# Replacements in a minibinder against an ArsR family regulator

The target was a bacterial transcriptional regulator of the ArsR family.

Target sequence: MDIKKAKNISFEEEAEIFKILGHPMRLKIVCGLLGEGLCVSDIEDCLGEPQPKISQHLAILRAKGIVRAEREGQNIRYRVVHPLVIKIAKLLEREKLKD

Starting binder: MTIDDVEAKFRERAQRIKNPELREAFLAIIDNGIAAAREIAAGQSDDPGFKELSEEELAETYYLIILAYFLFFMEKDQ

Modelled complex:
């Protein structure tokens, strides 16, 4: 891709994503929800945080179109669906593994 | 680490990029990320999730996001 064409891409979406993801709990959540995603109880176990705190961030991420909630029996499964956030979360996981 | 420290670190890194078009793209990423971080630190966000976040936590988070955006942008530019 031509770098000049990349500069013609609007940064308004990127700036909004910067604001939303600029929270360490939200970064943990989106990284944990890559791929097939997780049910809420699994997210709490993986992150070691209480469910009401996690649910607050999930509501914001869902409202902004970053994650989707799908019914799975009596549970609700969350996964990351925003293409930009998926790519950023994968890169963050790769960079943390280098440490 | 502060937001100012994060900005200085990335702007120094940008100065070492020899391709001027790539350097400009990275500078734009830095500008967007740092502006967002400063807006939140100044209390100008209406997102309740940021009320209890320290400047150090915010700076560390934005360091990671700016780095990830840069790596994403570099991989997309074949």
């Amino acid at each position: 891709m031509d770098i000049k064409k990349a500069k013609n891409i609007s940064f308004e979406e990127e700036a909004e994503i910067f604001k939303i993801l600029g929270h360490p709990m939200r970064l943990k959540i989106v990284c944990g929800l890559l791929g097939e995603g997780l049910c809420v109880s699994d997210i709490e176990d993986c992150l070691g945080e209480p469910q009401p705190k996690i649910s607050q961030h999930l509501a914001i991420l869902r409202a902004k179109g970053i994650v989707r909630a799908e019914r799975e029996g009596q549970n609700i499964r969350y996964r990351v669906v925003h293409p930009l956030v998926i790519k950023i979360a994968k890169l963050l996981e790769r960079e943390k593994l280098k440490d | 680490m502060t937001i100012d420290d994060v900005e200085a670190k990335f702007r120094e890194r940008a100065q070492r990029i020899k391709n001027p078009e790539l350097r400009e793209a990275f500078l734009a990423i830095i500008d967007n990320g740092i502006a967002a971080a400063r807006e939140i630190a100044a209390g100008q966000s209406d997102d309740p999730g940021f009320k209890e976040l320290s400047e150090e936590e915010l700076a560390e988070t934005y360091y990671l996001i700016i780095l990830a955006y840069f790596l994403f942008f570099m991989e997309k530019d074949q």

All structures and binding outcomes were computed predictions, not measurements.

## E to Y at position 75, D to M at position 77

These replacements were predicted to render the binder less potent. In its fourth helix, E75 had formed a salt bridge with target R94, while D77 had grazed target M1. Losing the charge pair may have mattered, but the mutant could not be placed reliably. The starting design remained the current lead.

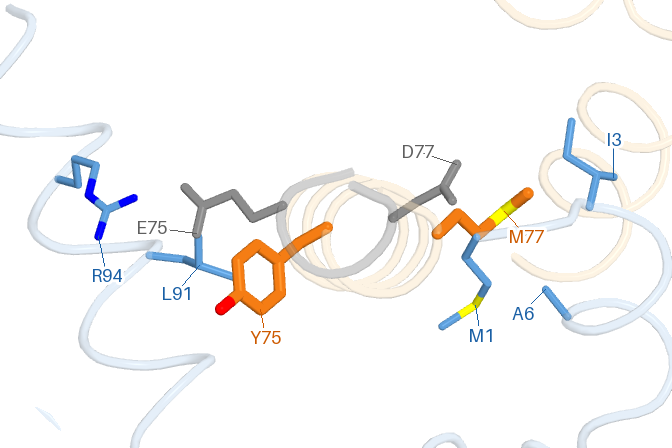
Replacements at positions 75 and 77 near target M1 and R94, with old side chains gray, new ones orange and target residues blue. Dashes in these pictures mark polar contacts in a single prediction; the discussion ignores those that don't recur across predictions.

## N to W at position 32, A to E at position 68

After these replacements, the binder was expected to bind more loosely. N32 had rested against target F18, and A68 against target I88 and L92. No dependable pose emerged; either a bulky ring or a charge facing hydrophobic residues could have been responsible.

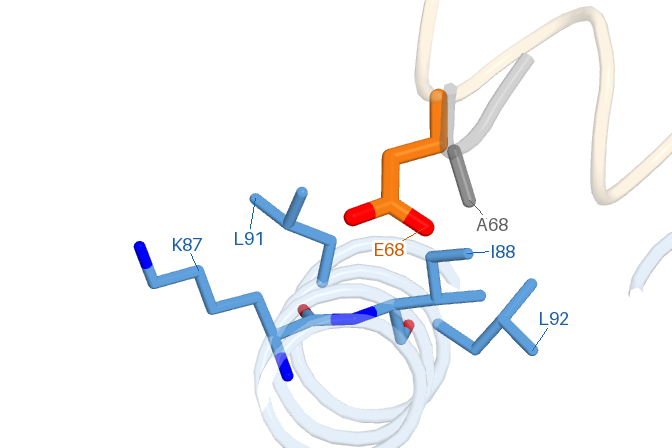
A to E at position 68, overlaid on the earlier pose beside target I88 and L92.

## L to V at position 53

This mutant gained greatly in predicted affinity and became the current lead. The loop residue still touched target H23 and P24. Elsewhere, binder E52 gained a salt bridge to target K53 and binder L64 met target L27 and L92, although some other contacts lapsed. The shorter side chain may have let the neighboring helices settle more favorably.

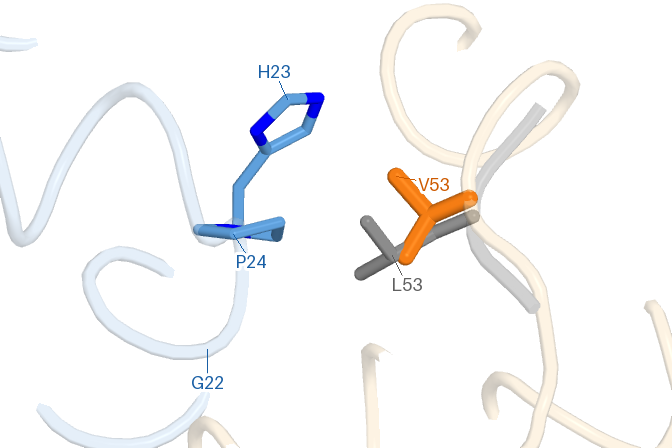
L to V at position 53, beside target H23 and P24.

## F to L at position 50, I to E at position 65

This pair sharply weakened predicted binding and left the pose uncertain. F50 had covered target G22 and H23, and I65 had contacted target F18, L21 and L27. Burying a carboxylate in that hydrophobic patch was plausibly costly, though the lost ring may also have counted.

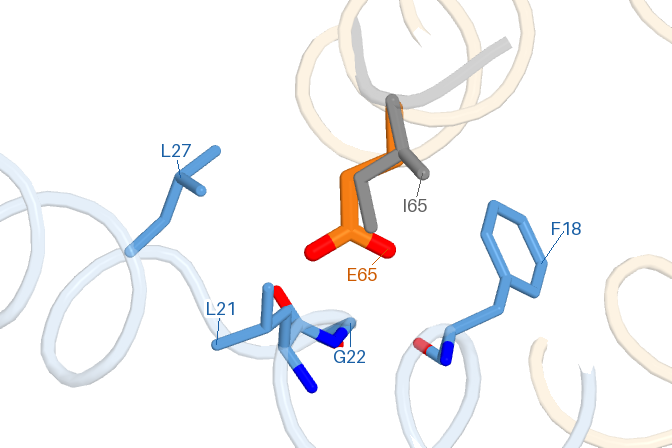
I to E at position 65, among target F18, L21 and L27.

## N to I at position 32, Y to W at position 62

Together these rendered the modelled binder more potent, and both were carried forward. In the second helix, residue 32 exchanged contact with target F18 for F11 and A15. W62 stayed against target F18 and G22 but lacked tyrosine's hydrogen bond to the F18 backbone. Binder I29 and I66 also gained contacts. Broader nonpolar packing apparently outweighed the lost bond, though neither replacement was tested alone.

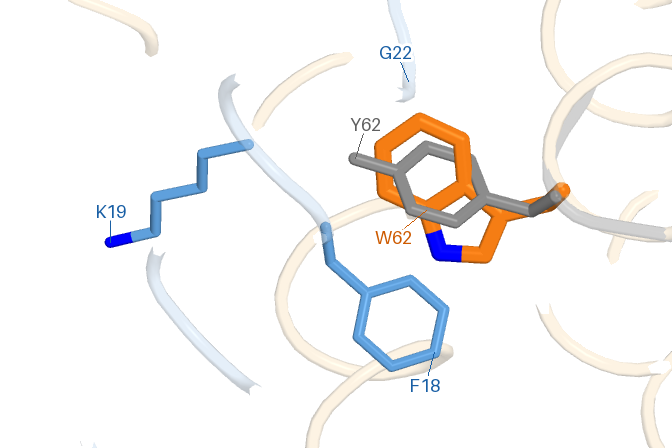
Y to W at position 62, beside target F18 and G22.

## I to L at position 65

After this replacement, the binder was expected to bind as before, and the current lead stood. Leucine retained the contacts with target F18 and L21 and also reached L27, suggesting that either isomer suited the patch.

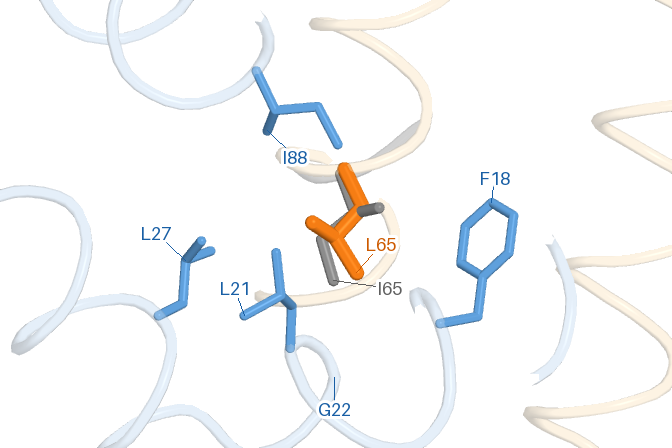
I to L at position 65, among target F18, L21 and L27.

## I to V at position 32, L to F at position 67

This mutant roughly kept the predicted affinity of the current lead and was not retained. V32, like isoleucine, touched target F11 and A15. F67 leaned on target E95, which leucine had only brushed, but a ring probably had little to gain from an acidic neighbor.

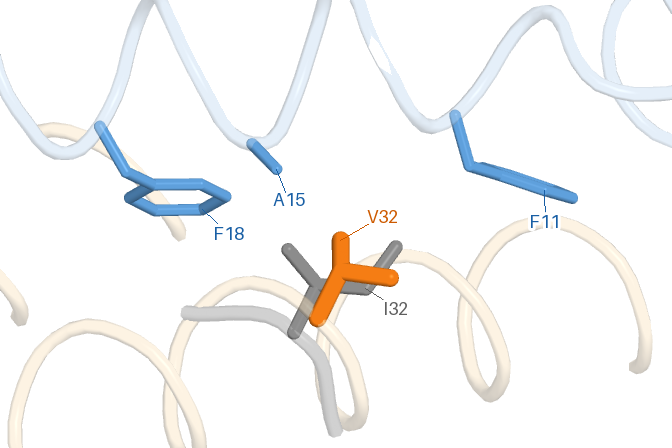
I to V at position 32, beside target F11 and A15.

## A to E at position 36, L to Q at position 58

These replacements greatly weakened computed binding. A36 had lain against target K19; glutamate scarcely reached that lysine and formed no salt bridge. Residue 58 remained marginal, near target G22. New hydrogen bonds appeared elsewhere, but binder I29 and I32 lost target F11, and binder V53 lost target H23. The added polarity may have disturbed packing worth more than those bonds.

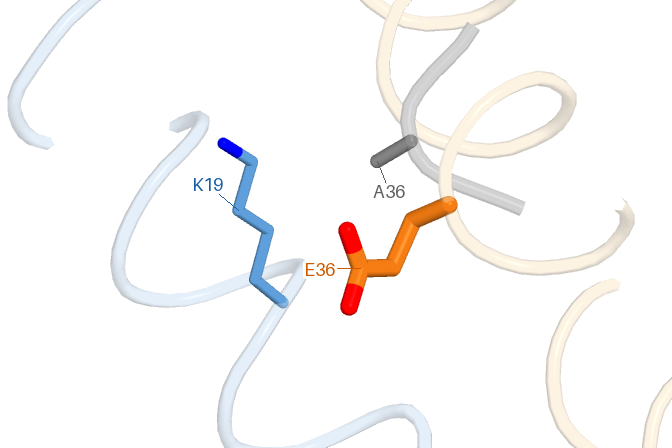
A to E at position 36, beside target K19.

## A to I at position 36, I to L at position 65

This pair was predicted to render the binder more potent, and the mutant became the current lead. I36 spanned target A15 and K19, where alanine had met only K19, and L65 again added target L27. Because L65 alone had been neutral, the gain probably came from the larger nonpolar surface of I36, alone or in concert with it.

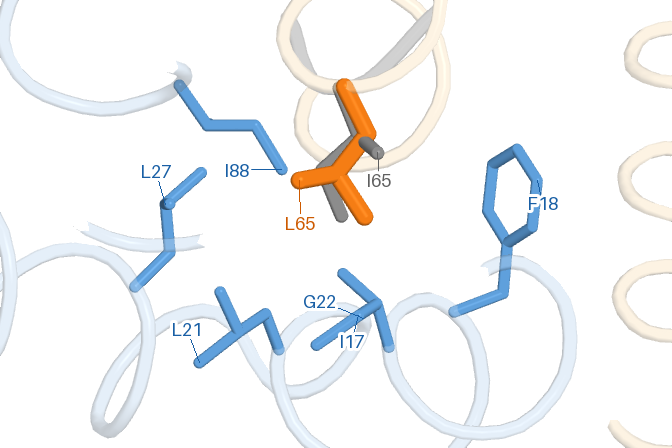
I to L at position 65, among target F18, L21 and L27.

## A to D at position 28, I to V at position 32

After these replacements, the binder was expected to bind far more loosely. A28 had sat against target F11, whereas aspartate found no stable partner, and binder I29 also lost that ring. V32 kept target F11 and A15 and added F18. Valine had been tolerated in an earlier pair, so the charge beside an aromatic surface was the likelier cause.

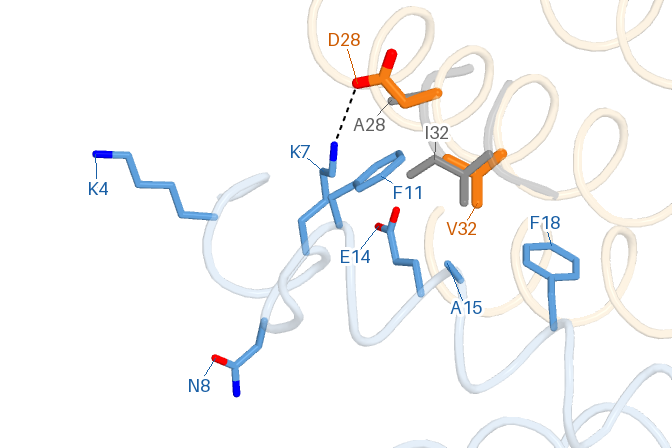
A to D at position 28 and I to V at position 32, near target F11, A15 and F18.

## I to F at position 32

This mutant suffered a large loss of predicted affinity. Phenylalanine reached target E14 and F18 as well as F11 and A15. However, binder I29 lost target E14 and F18, and binder I66 lost target F18. The ring seemingly crowded out its neighbors, a cost that new hydrogen bonds elsewhere did not repay.

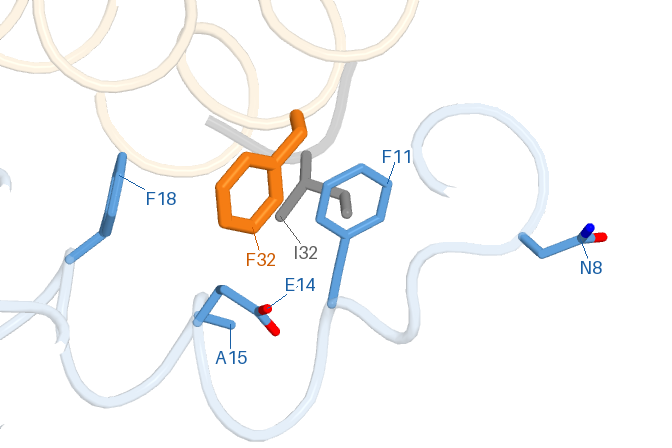
I to F at position 32, among target F11, E14, A15 and F18.

## L to I at position 27

This replacement had no appreciable effect on predicted binding and was not kept. Neither side chain made a lasting contact with the target from this site in the second helix.

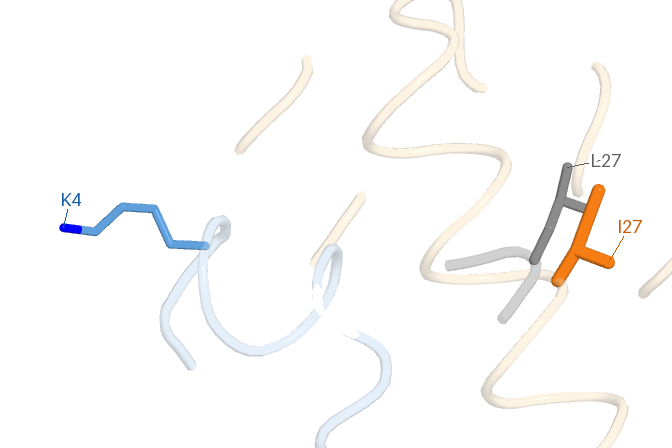
L to I at binder position 27, shown with target K4.

## I to L at position 32, T to N at position 61

These rendered the modelled binder neither more nor less potent, leaving the current lead in place. L32 kept target F11 and A15 and added E14. T61 had touched target G22 and L27; asparagine hydrogen-bonded to the target backbone at L21 and G22 and touched P24 and L27. Those bonds may merely have replaced bonds to water.

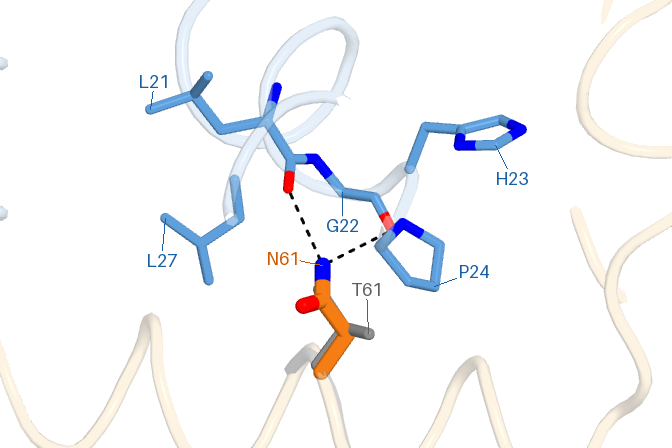
T to N at position 61, near target L21, G22, P24 and L27.

## W to F at position 62, Y to F at position 69

After these replacements, the binder was expected to bind as before, and neither was adopted. F62 still covered target F18 and G22. F69 kept target E14, F18, L84 and I88 and added I17. A plain aromatic ring appeared sufficient at both sites.

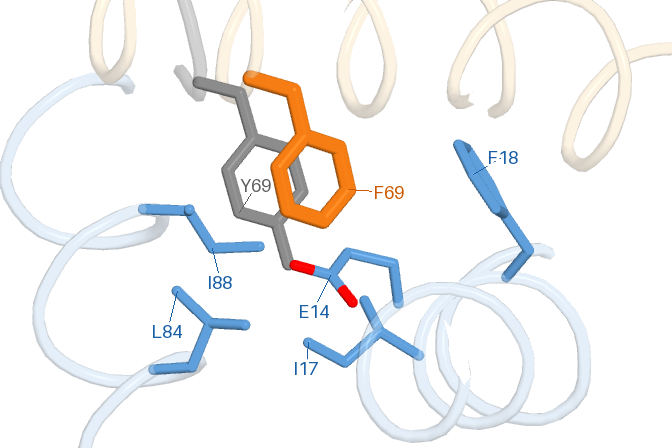
Y to F at position 69, among target I17, F18, L84 and I88.

## A to K at position 25

This mutant lost predicted affinity. Lysine, like alanine, only skimmed target F11, and binder F72 gained contact with target L84. The contacts did not explain the loss.

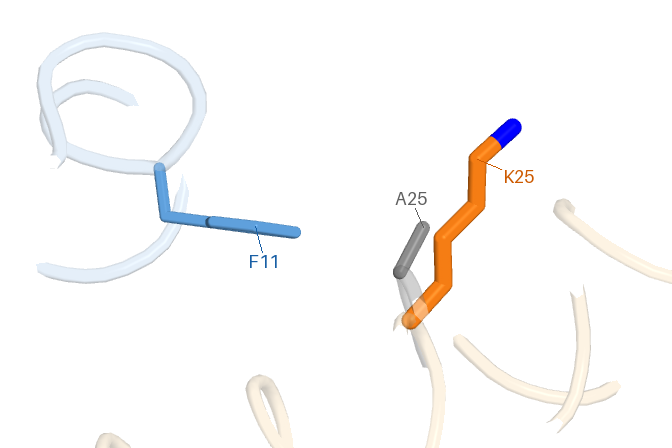
A to K at position 25, beside target F11.

## D to N at position 47, G to Y at position 49

This pair severely weakened predicted binding, and no trustworthy pose remained. Loop residue D47 had formed a salt bridge with target R26, and the G49 backbone had hydrogen-bonded to target H23. Asparagine removed the charge, while tyrosine may have obstructed the close approach that glycine allowed; their effects were not separated.

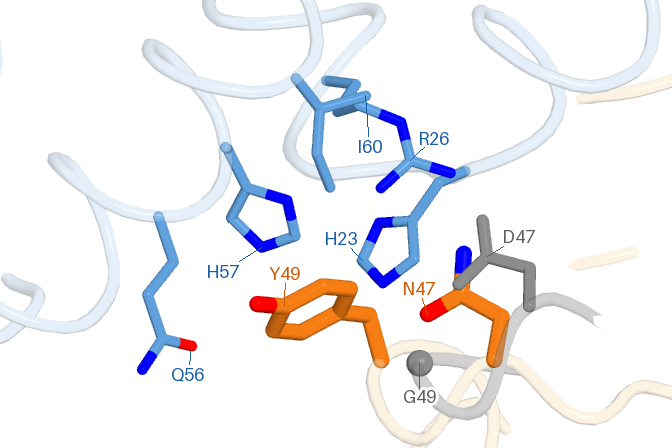
D to N at position 47 and G to Y at position 49, near target H23 and R26.

## The final design and the target's preferences

The best design carried I32, I36, V53, W62 and L65. It had a confidently modelled interface and was predicted to bind far better than the start.

Final binder: MTIDDVEAKFRERAQRIKNPELREAFLAIIDIGIAIAREIAAGQSDDPGFKEVSEEELAETWYLLILAYFLFFMEKDQ

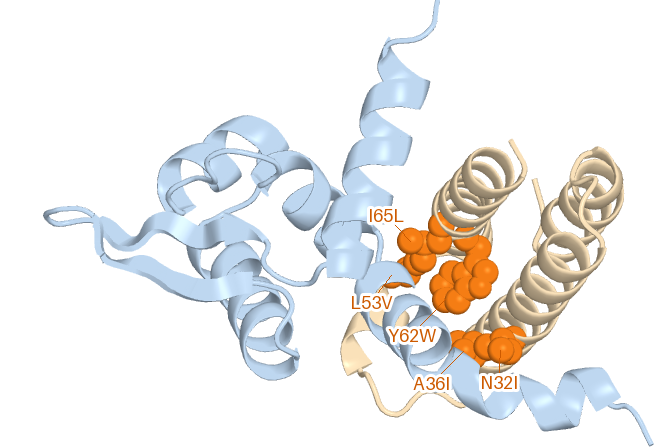
The final complex, with the target pale blue, the binder pale orange and side chains that differed from the start as orange spheres.

The predictions favored a largely nonpolar face built from two binder helices. In the second helix, small A28 and aliphatic residues at 29, 32 and 36 covered target F11, A15, F18 and K19. In the fourth, aromatic rings at 62 and 69 and I or L at 65 surrounded target F18, while binder L64 and A68 met target L27, I88 and L92.

Between these helices, the predictions preferred valine to leucine at 53, against target H23 and P24. They also favored designs retaining binder G49 and F50 and the acids at 47 and 75, opposite target R26 and R94, although these were only ever replaced in pairs.

The predictions argued against an aromatic ring at 32, lysine at 25 and, on the evidence of double mutants, acids at 28, 36, 65 and 68. Extra contacts or hydrogen bonds did not suffice when the surrounding nonpolar packing was lost.